# Editing a minibinder against a PLD phosphodiesterase domain protein

The starting design was a 66-residue minibinder whose second and third helices lay against a mostly helical patch of the target, a PLD phosphodiesterase domain-containing protein from the FCB group.

Target: MKISNASFLGVGIKPVFDGEYYPTIIQLIRSADHQCYCSIFIIDHNLKNDADLLVDQILIELANAKWRGVDVKLLIGGSRDNAQIRKTAILAAERAKKLALDYRLASASKNNSNHSKLVIVDNYVLTGSHNWSRGMFGEETQDSVLLENGALAVALTQYFTENWNKSEQHEYDVSL

Starting design: MSEKELEKAFEKAKEAFESGKKFSPEEFVDLTLLFADYLSHNPKSELAKKLFKMLRKIYLEIYYGN

Co-folded model of the target and the binder:
Amino acid sequence: MKISNASFLGVGIKPVFDGEYYPTIIQLIRSADHQCYCSIFIIDHNLKNDADLLVDQILIELANAKWRGVDVKLLIGGSRDNAQIRKTAILAAERAKKLALDYRLASASKNNSNHSKLVIVDNYVLTGSHNWSRGMFGEETQDSVLLENGALAVALTQYFTENWNKSEQHEYDVSL
Amino acid sequence: MSEKELEKAFEKAKEAFESGKKFSPEEFVDLTLLFADYLSHNPKSELAKKLFKMLRKIYLEIYYGN
């Protein structure tokens, strides 16, 4: 199978290394006009980490985008089998609920079943190794790419929506 | 930005906060961008720890203090 180059040829492509992620995602969310969909494996929202204020600021910017009328969806990954990762996901979900975000916890039919690090804002895609955790501040080697491509954004939005729909089913089946 | 310039910017922010200035969410985002840039290139724990404590105070006032 040969992937059609015409369907996914980027108009703008930017590498995003290490600590460059935080200013990139803040500016990206603030630029959102229509859609902001985030599927993130680890959202480390706890107050024991000096980076947790910056992760919380990302969540606040999502809430601000929703108040501007942007269609915002937050899919929190996590793990059913790893207790610490599951606790971290639950804390992020509790914060998203307090911010009135449209959020779901992804299904974990296997350990770490939703390992995605995908952000779709309008015609932009930001994806790579970055979780929303200390790694996005340059203490670890992390790389992502920011891609401006409408066809790619549409394809990934469909993929995101499929995972979102599965998560609503599992979220209703899980007692918290 | 140099470590001295960053510390001076945060000392100015600290003085303003202690004298009763209410920071806007936009002003706080600017501080977080500056801090993230510093931390990515200068992970000196004592200065970063000091600056984080001040950012936390401003954050709590903006989002939890009222």

Binder helix 2 covered target G19, Y22, P23, R30, L54 and Q57, while helix 3 met target D50, L53, D56, I60 and R95. All structures and outcomes here are model predictions, so experiments might show something different.

## Step 1: F52N

Binder F52, in helix 3, rested against target D50. For F52N, predicted binding was lower, and the edit was dropped. The variant could not be placed reliably, though asparagine's poor fit in helices may have mattered.

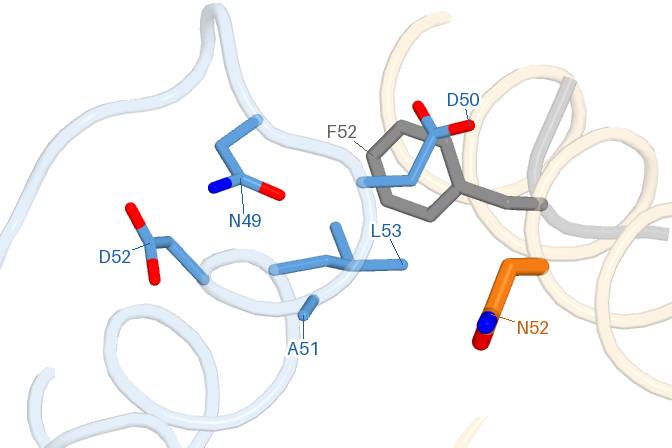
F52N near target D50 and L53, with the old side chain gray, the new one orange and target residues blue. In every panel, a dashed line is a polar contact in that particular model; a bond that most other predictions lack is treated as absent in the text.

## Step 2: F52K + Y59F

Binder F52 touched target D50, while Y59 touched target L53 and hydrogen-bonded to D56. The pair yielded a binder predicted to grip about as firmly as the start, which was retained.

K52 formed a salt bridge with target E139, and F59 contacted target L47, L53, D56 and I60. Losing the tyrosine's hydrogen bond and binder E26's salt bridge to target R30 may have offset those gains.

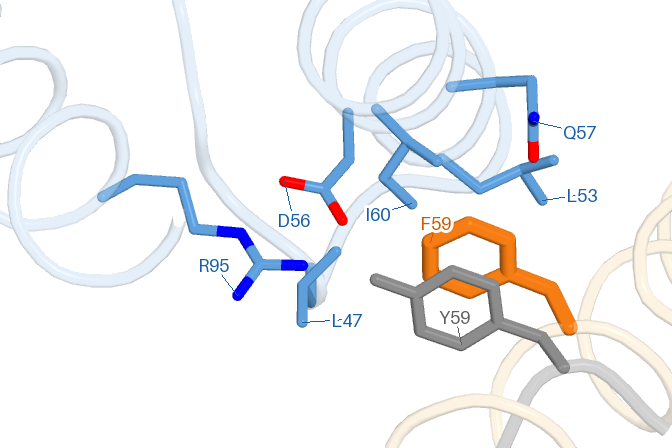
Y59F beside target L47, L53, D56 and I60.

## Step 3: F52Y + Y63R

Binder F52 and Y63 lay against target D50 and I60, respectively. Once both edits were made, the modelled interaction was undermined, and neither was kept. No dependable pose emerged. Charged arginine may suit the hydrophobic target I60 poorly, but neither edit was tested alone.

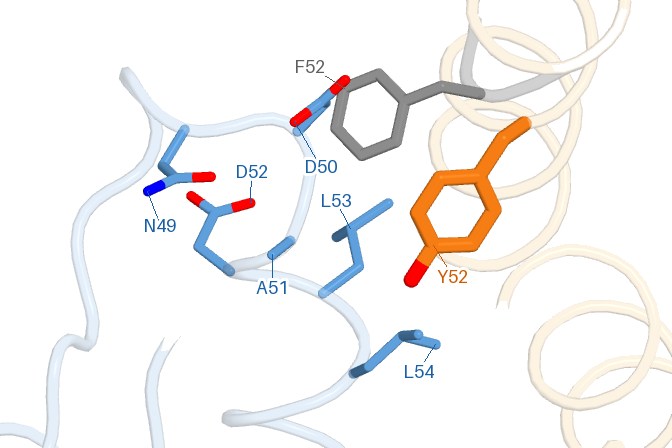
F52Y laid onto the earlier pose, near target D50 and L53.

## Step 4: L33I + L39N

In helix 2, binder L33 contacted target Y22 and P23, while L39 grazed target F137. Following these edits, the target was predicted to be bound better, making this the best design so far.

I33 met target P23 and I26, and N39 hydrogen-bonded to the backbone of target F137. Trading a marginal hydrophobic contact for a well-placed amide plausibly helped, though either edit could be responsible.

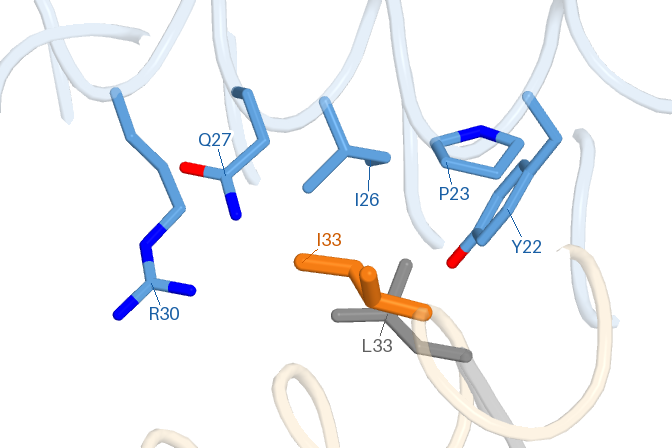
L33I beside target Y22, P23 and I26.

## Step 5: D37I + F52A

Binder D37 skimmed target P23, and F52 now touched target D50, A51, L53 and L54. For this pair, computed binding was steady, so it was set aside.

I37 remained peripheral, and A52 reached only target D50. The aromatic ring therefore looked dispensable despite its broad contact.

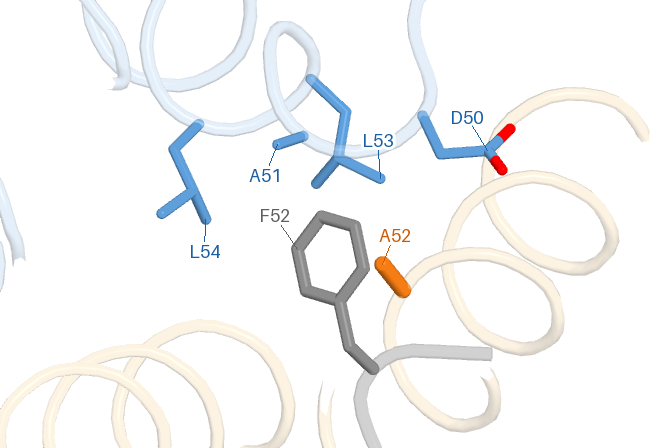
F52A near target D50, A51, L53 and L54.

## Step 6: E26N + I33F

Binder E26 formed a salt bridge with target R30, and I33 touched target P23 and I26. The edits yielded a binder expected to hold about as firmly as the best design so far, and were not adopted.

N26 hydrogen-bonded to target R30, and F33 additionally reached target Y22 and Q27. The larger ring may have compensated for the salt bridges that binder positions 26 and 30 lost with target R30.

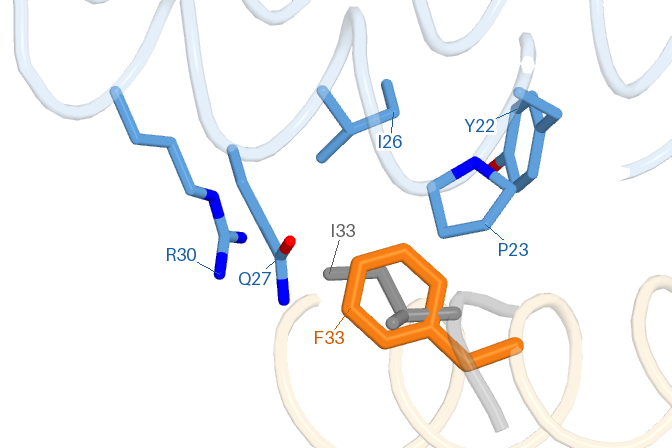
I33F among target Y22, P23, I26 and Q27.

## Step 7: D37I + S40T + P43R + Y59F

Binder D37 and loop residue P43 brushed target P23 and G138, respectively. S40 touched target G19, and Y59 met target L53 and D56. Once these edits were made, the predicted interaction was strengthened, and all four were carried forward.

T40 touched target D18, and T40 and R43 hydrogen-bonded to the target backbone at G19 and G138, respectively. F59 spread across target L47, L53, D56 and I60, while I37 made no lasting contact. Arginine beside an acidic loop and phenylalanine among aliphatic side chains both made chemical sense, but their contributions could not be separated.

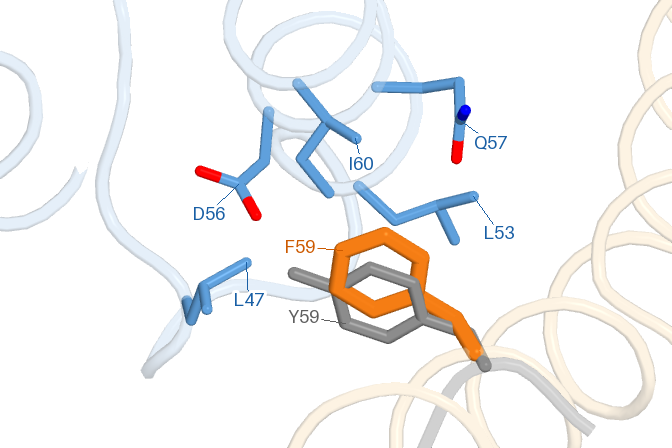
Y59F among target L47, L53, D56 and I60.

## Step 8: V29T

Binder V29 sat against target R30 and Q57. Following V29T, predicted binding was worse than for the best design so far, so valine stayed.

The new hydroxyl hydrogen-bonded to target Q57 and E61, but binder A36 lost target F137, and binder T40 and Y63 lost hydrogen bonds to target G19 and Q57. Satisfying the threonine may have shifted the binder unfavorably.

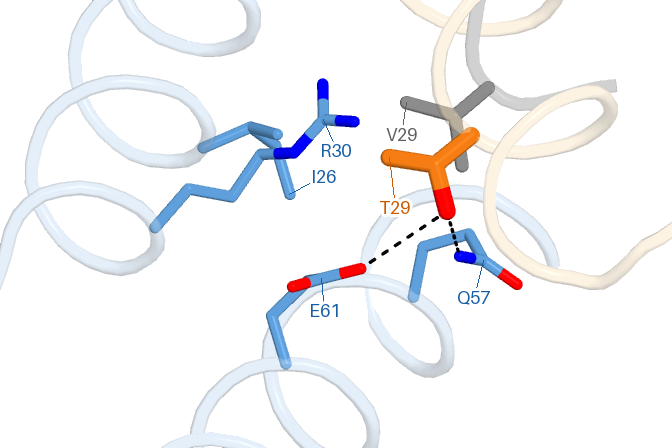
V29T near target R30, Q57 and E61.

## Step 9: V29T + T32A

Binder V29 touched target R30 and Q57, while T32 hydrogen-bonded to target Y22 and touched L54. For this combination, predicted binding was higher, and both edits were kept.

T29 hydrogen-bonded to target R30 and Q57, A32 rested on target Y22, and binder F28 gained target L54. Only T32A distinguished this variant from step 8, suggesting that the smaller side chain let the threonine-bearing helix settle more comfortably.

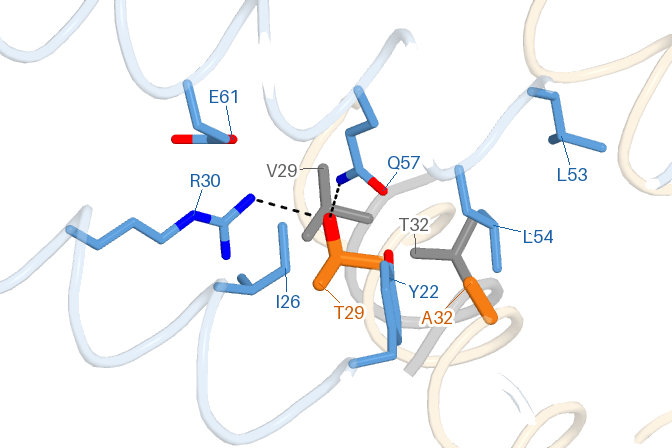
V29T + T32A facing target Y22, R30, L54 and Q57.

## Step 10: F52A

Binder F52 now contacted target D50, A51, L53 and F137. F52A yielded a binder predicted to grip more firmly, which became the best design so far.

A52 scarcely reached target D50, but binder A32 gained target L54 and binder R56 gained target L53. Alanine probably removed bulk while supporting the helix better than asparagine had. Its neutral showing with D37I in step 5 suggests the benefit depended on the intervening edits.

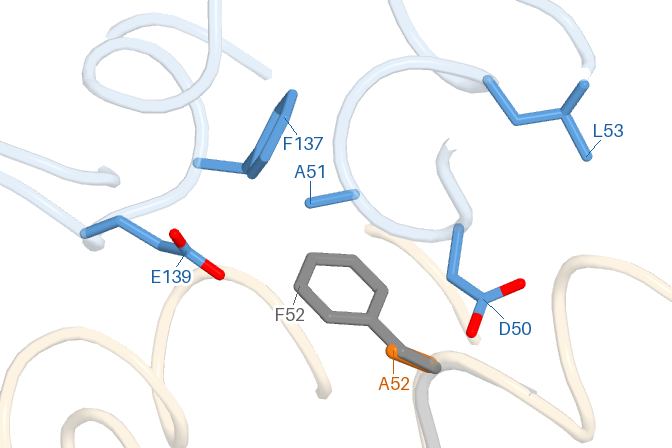
F52A near target D50, L53 and F137.

## Step 11: F28H + I33A + R56L + Y63L

Binder F28 touched target L54 and Q57, I33 met target Y22 and P23, and Y63 met target I60. Binder R56 bonded to the target's L47 backbone and paired with its D50. Once all four were replaced, the modelled interaction was severely undermined, and the set was discarded.

The binder's placement became uncertain. Shrinking hydrophobic side chains while removing a salt bridge likely cost too much, though no single edit could be blamed.

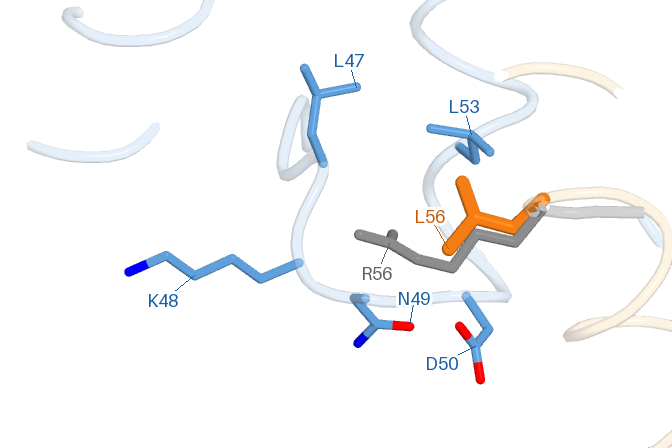
R56L laid onto the earlier pose, near target L47, D50 and L53.

## Step 12: A32E + I33Y

Binder A32 nestled against target Y22 and L54, and I33 against target Y22 and P23. Following these edits, the target was predicted to be bound far worse, and both were dropped.

No reliable complex was obtained. Since phenylalanine had been tolerated at binder position 33, a charge crowded into position 32 seemed the likelier cause.

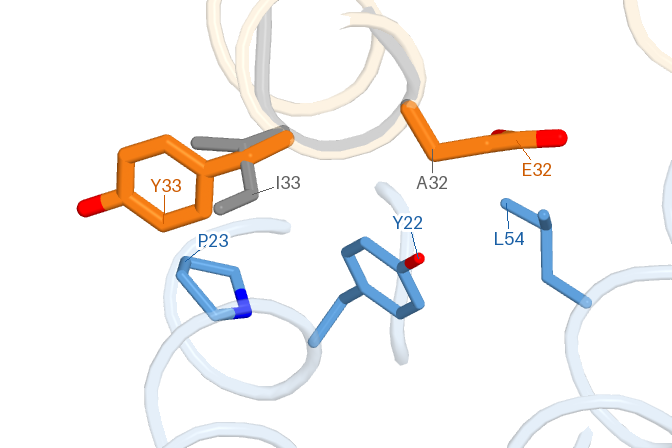
A32E + I33Y laid onto the earlier pose, beside target Y22, P23 and L54.

## Step 13: S24T + R43K

Binder S24 had no stable target contact, whereas R43 formed a salt bridge with target D18 and hydrogen bonds with target G138, E140 and T141. For these loop edits, computed binding was about level, and neither was retained.

T24 stayed unengaged. K43 kept the backbone bond to target G138 and contact with target E139 and E140, so a long, positive side chain may have been enough.

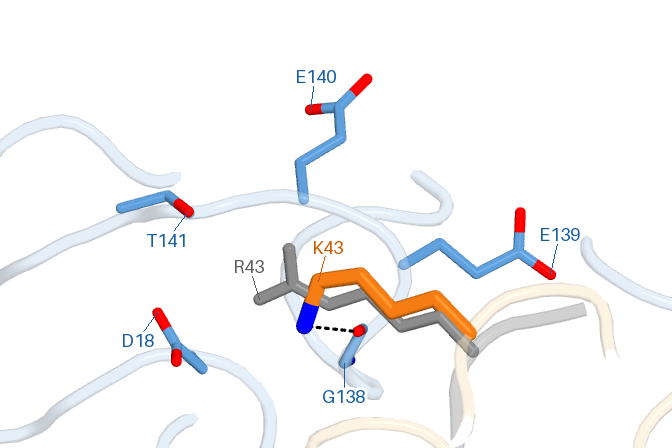
R43K near target D18, G138, E139 and E140.

## Step 14: T29I + N39S

Binder T29 hydrogen-bonded to target R30 and Q57, and N39 to the target's F137 backbone. The edits yielded a binder expected to grip far less firmly, and were discarded.

Its contacts could not be assigned with confidence. Isoleucine lacks a hydroxyl and serine is shorter than asparagine, so both polar anchors may have been lost.

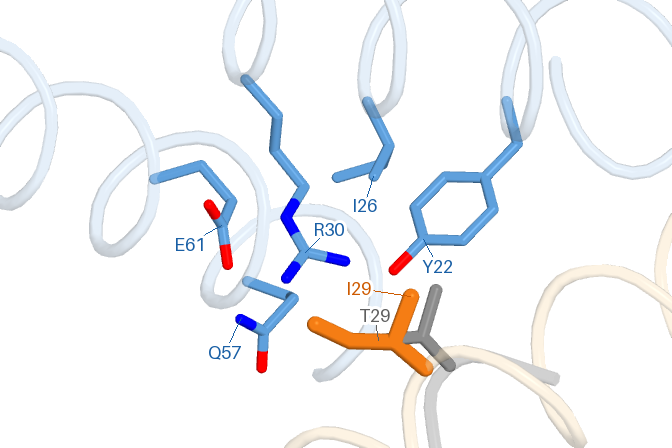
T29I near target R30, Q57 and E61.

## Step 15: I33P + A36K

Binder I33 touched target Y22 and P23, and A36 sat against target G19, Y22 and F137. Once these edits were made, the predicted interaction was greatly weakened, and neither was kept.

The model settled on no clear pose. Proline probably disrupted helix 2, and lysine may have been too large for alanine's space.

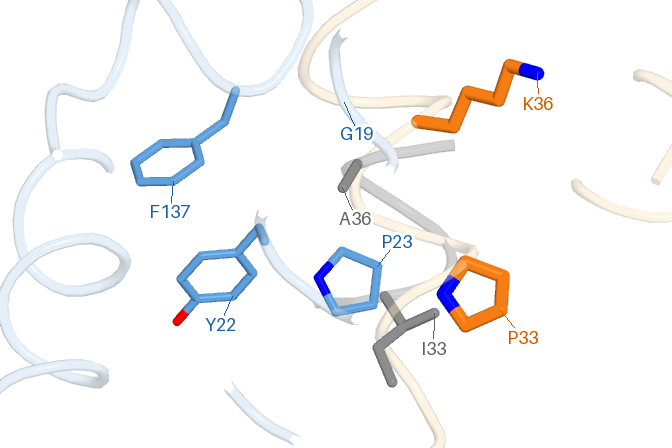
I33P + A36K beside target G19, Y22, P23 and F137.

## Step 16: H41K + N66L

Neither binder H41, in helix 2, nor the terminal N66 touched the target consistently. Following these edits, predicted binding was better, and both were carried forward.

The new side chains also stayed unengaged, although binder F28 gained target L53 and binder F35 gained target L54. Direct contacts did not explain this result.

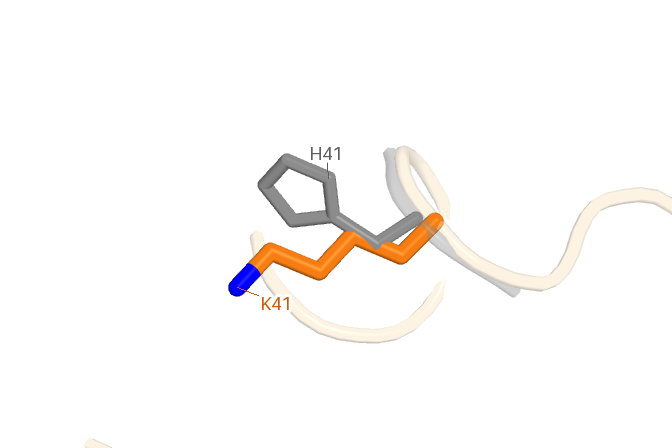
H41K, with no target residue close enough to draw.

## Step 17: F59R

Binder F59 lay across target L53, D56, Q57 and I60. For F59R, predicted binding was far lower, so phenylalanine stayed.

No trustworthy pose resulted. Despite the nearby target D56, this partly hydrophobic site apparently preferred an aromatic ring to a positive charge.

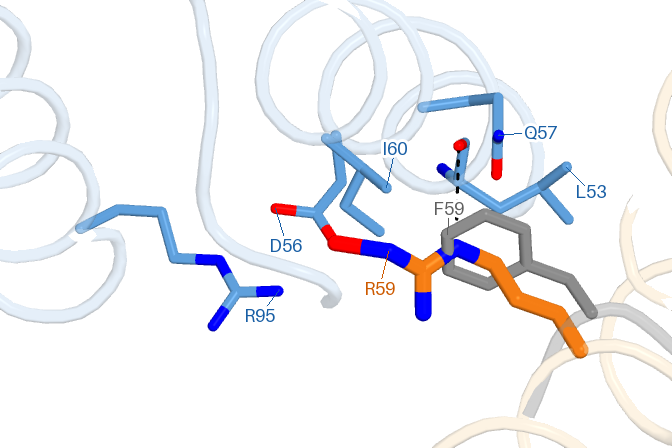
F59R near target L53, D56, I60 and R95.

## What this target wants from a binder

The overall best came from step 16 and was predicted to bind far better than the start. It carried V29T + T32A + L33I + D37I + L39N + S40T + H41K + P43R + F52A + Y59F + N66L.

Final design: MSEKELEKAFEKAKEAFESGKKFSPEEFTDLAILFAIYNTKNRKSELAKKLAKMLRKIFLEIYYGL

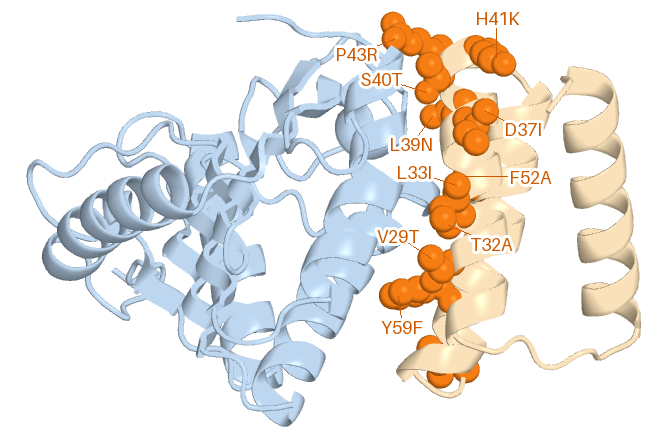
The final complex, with the target pale blue, the binder pale orange and side chains that differ from the start as orange spheres.

Along binder helix 2, the predictions favor alanines at 32 and 36, surrounded by hydrophobic F28, I33 and F35, over target Y22, P23, L54 and F137. Polar binder residues flank that patch: T29, when paired with A32, meets target R30 and Q57, while N39 and T40 bond to the target backbone. Arginine or lysine at binder position 43 suits the target's acidic loop.

On binder helix 3, they favor alanine at 52 and an aromatic ring at 59, with R56 kept beside target D50, Y63 against target I60, and Y64 bonded to target D56 and R95. They disfavor asparagine at binder position 52 and arginine at 59. Combined edits also suggest avoiding bulky charges at 32 or 36, proline within helix 2, and removing the polar anchors at 29 and 39 together.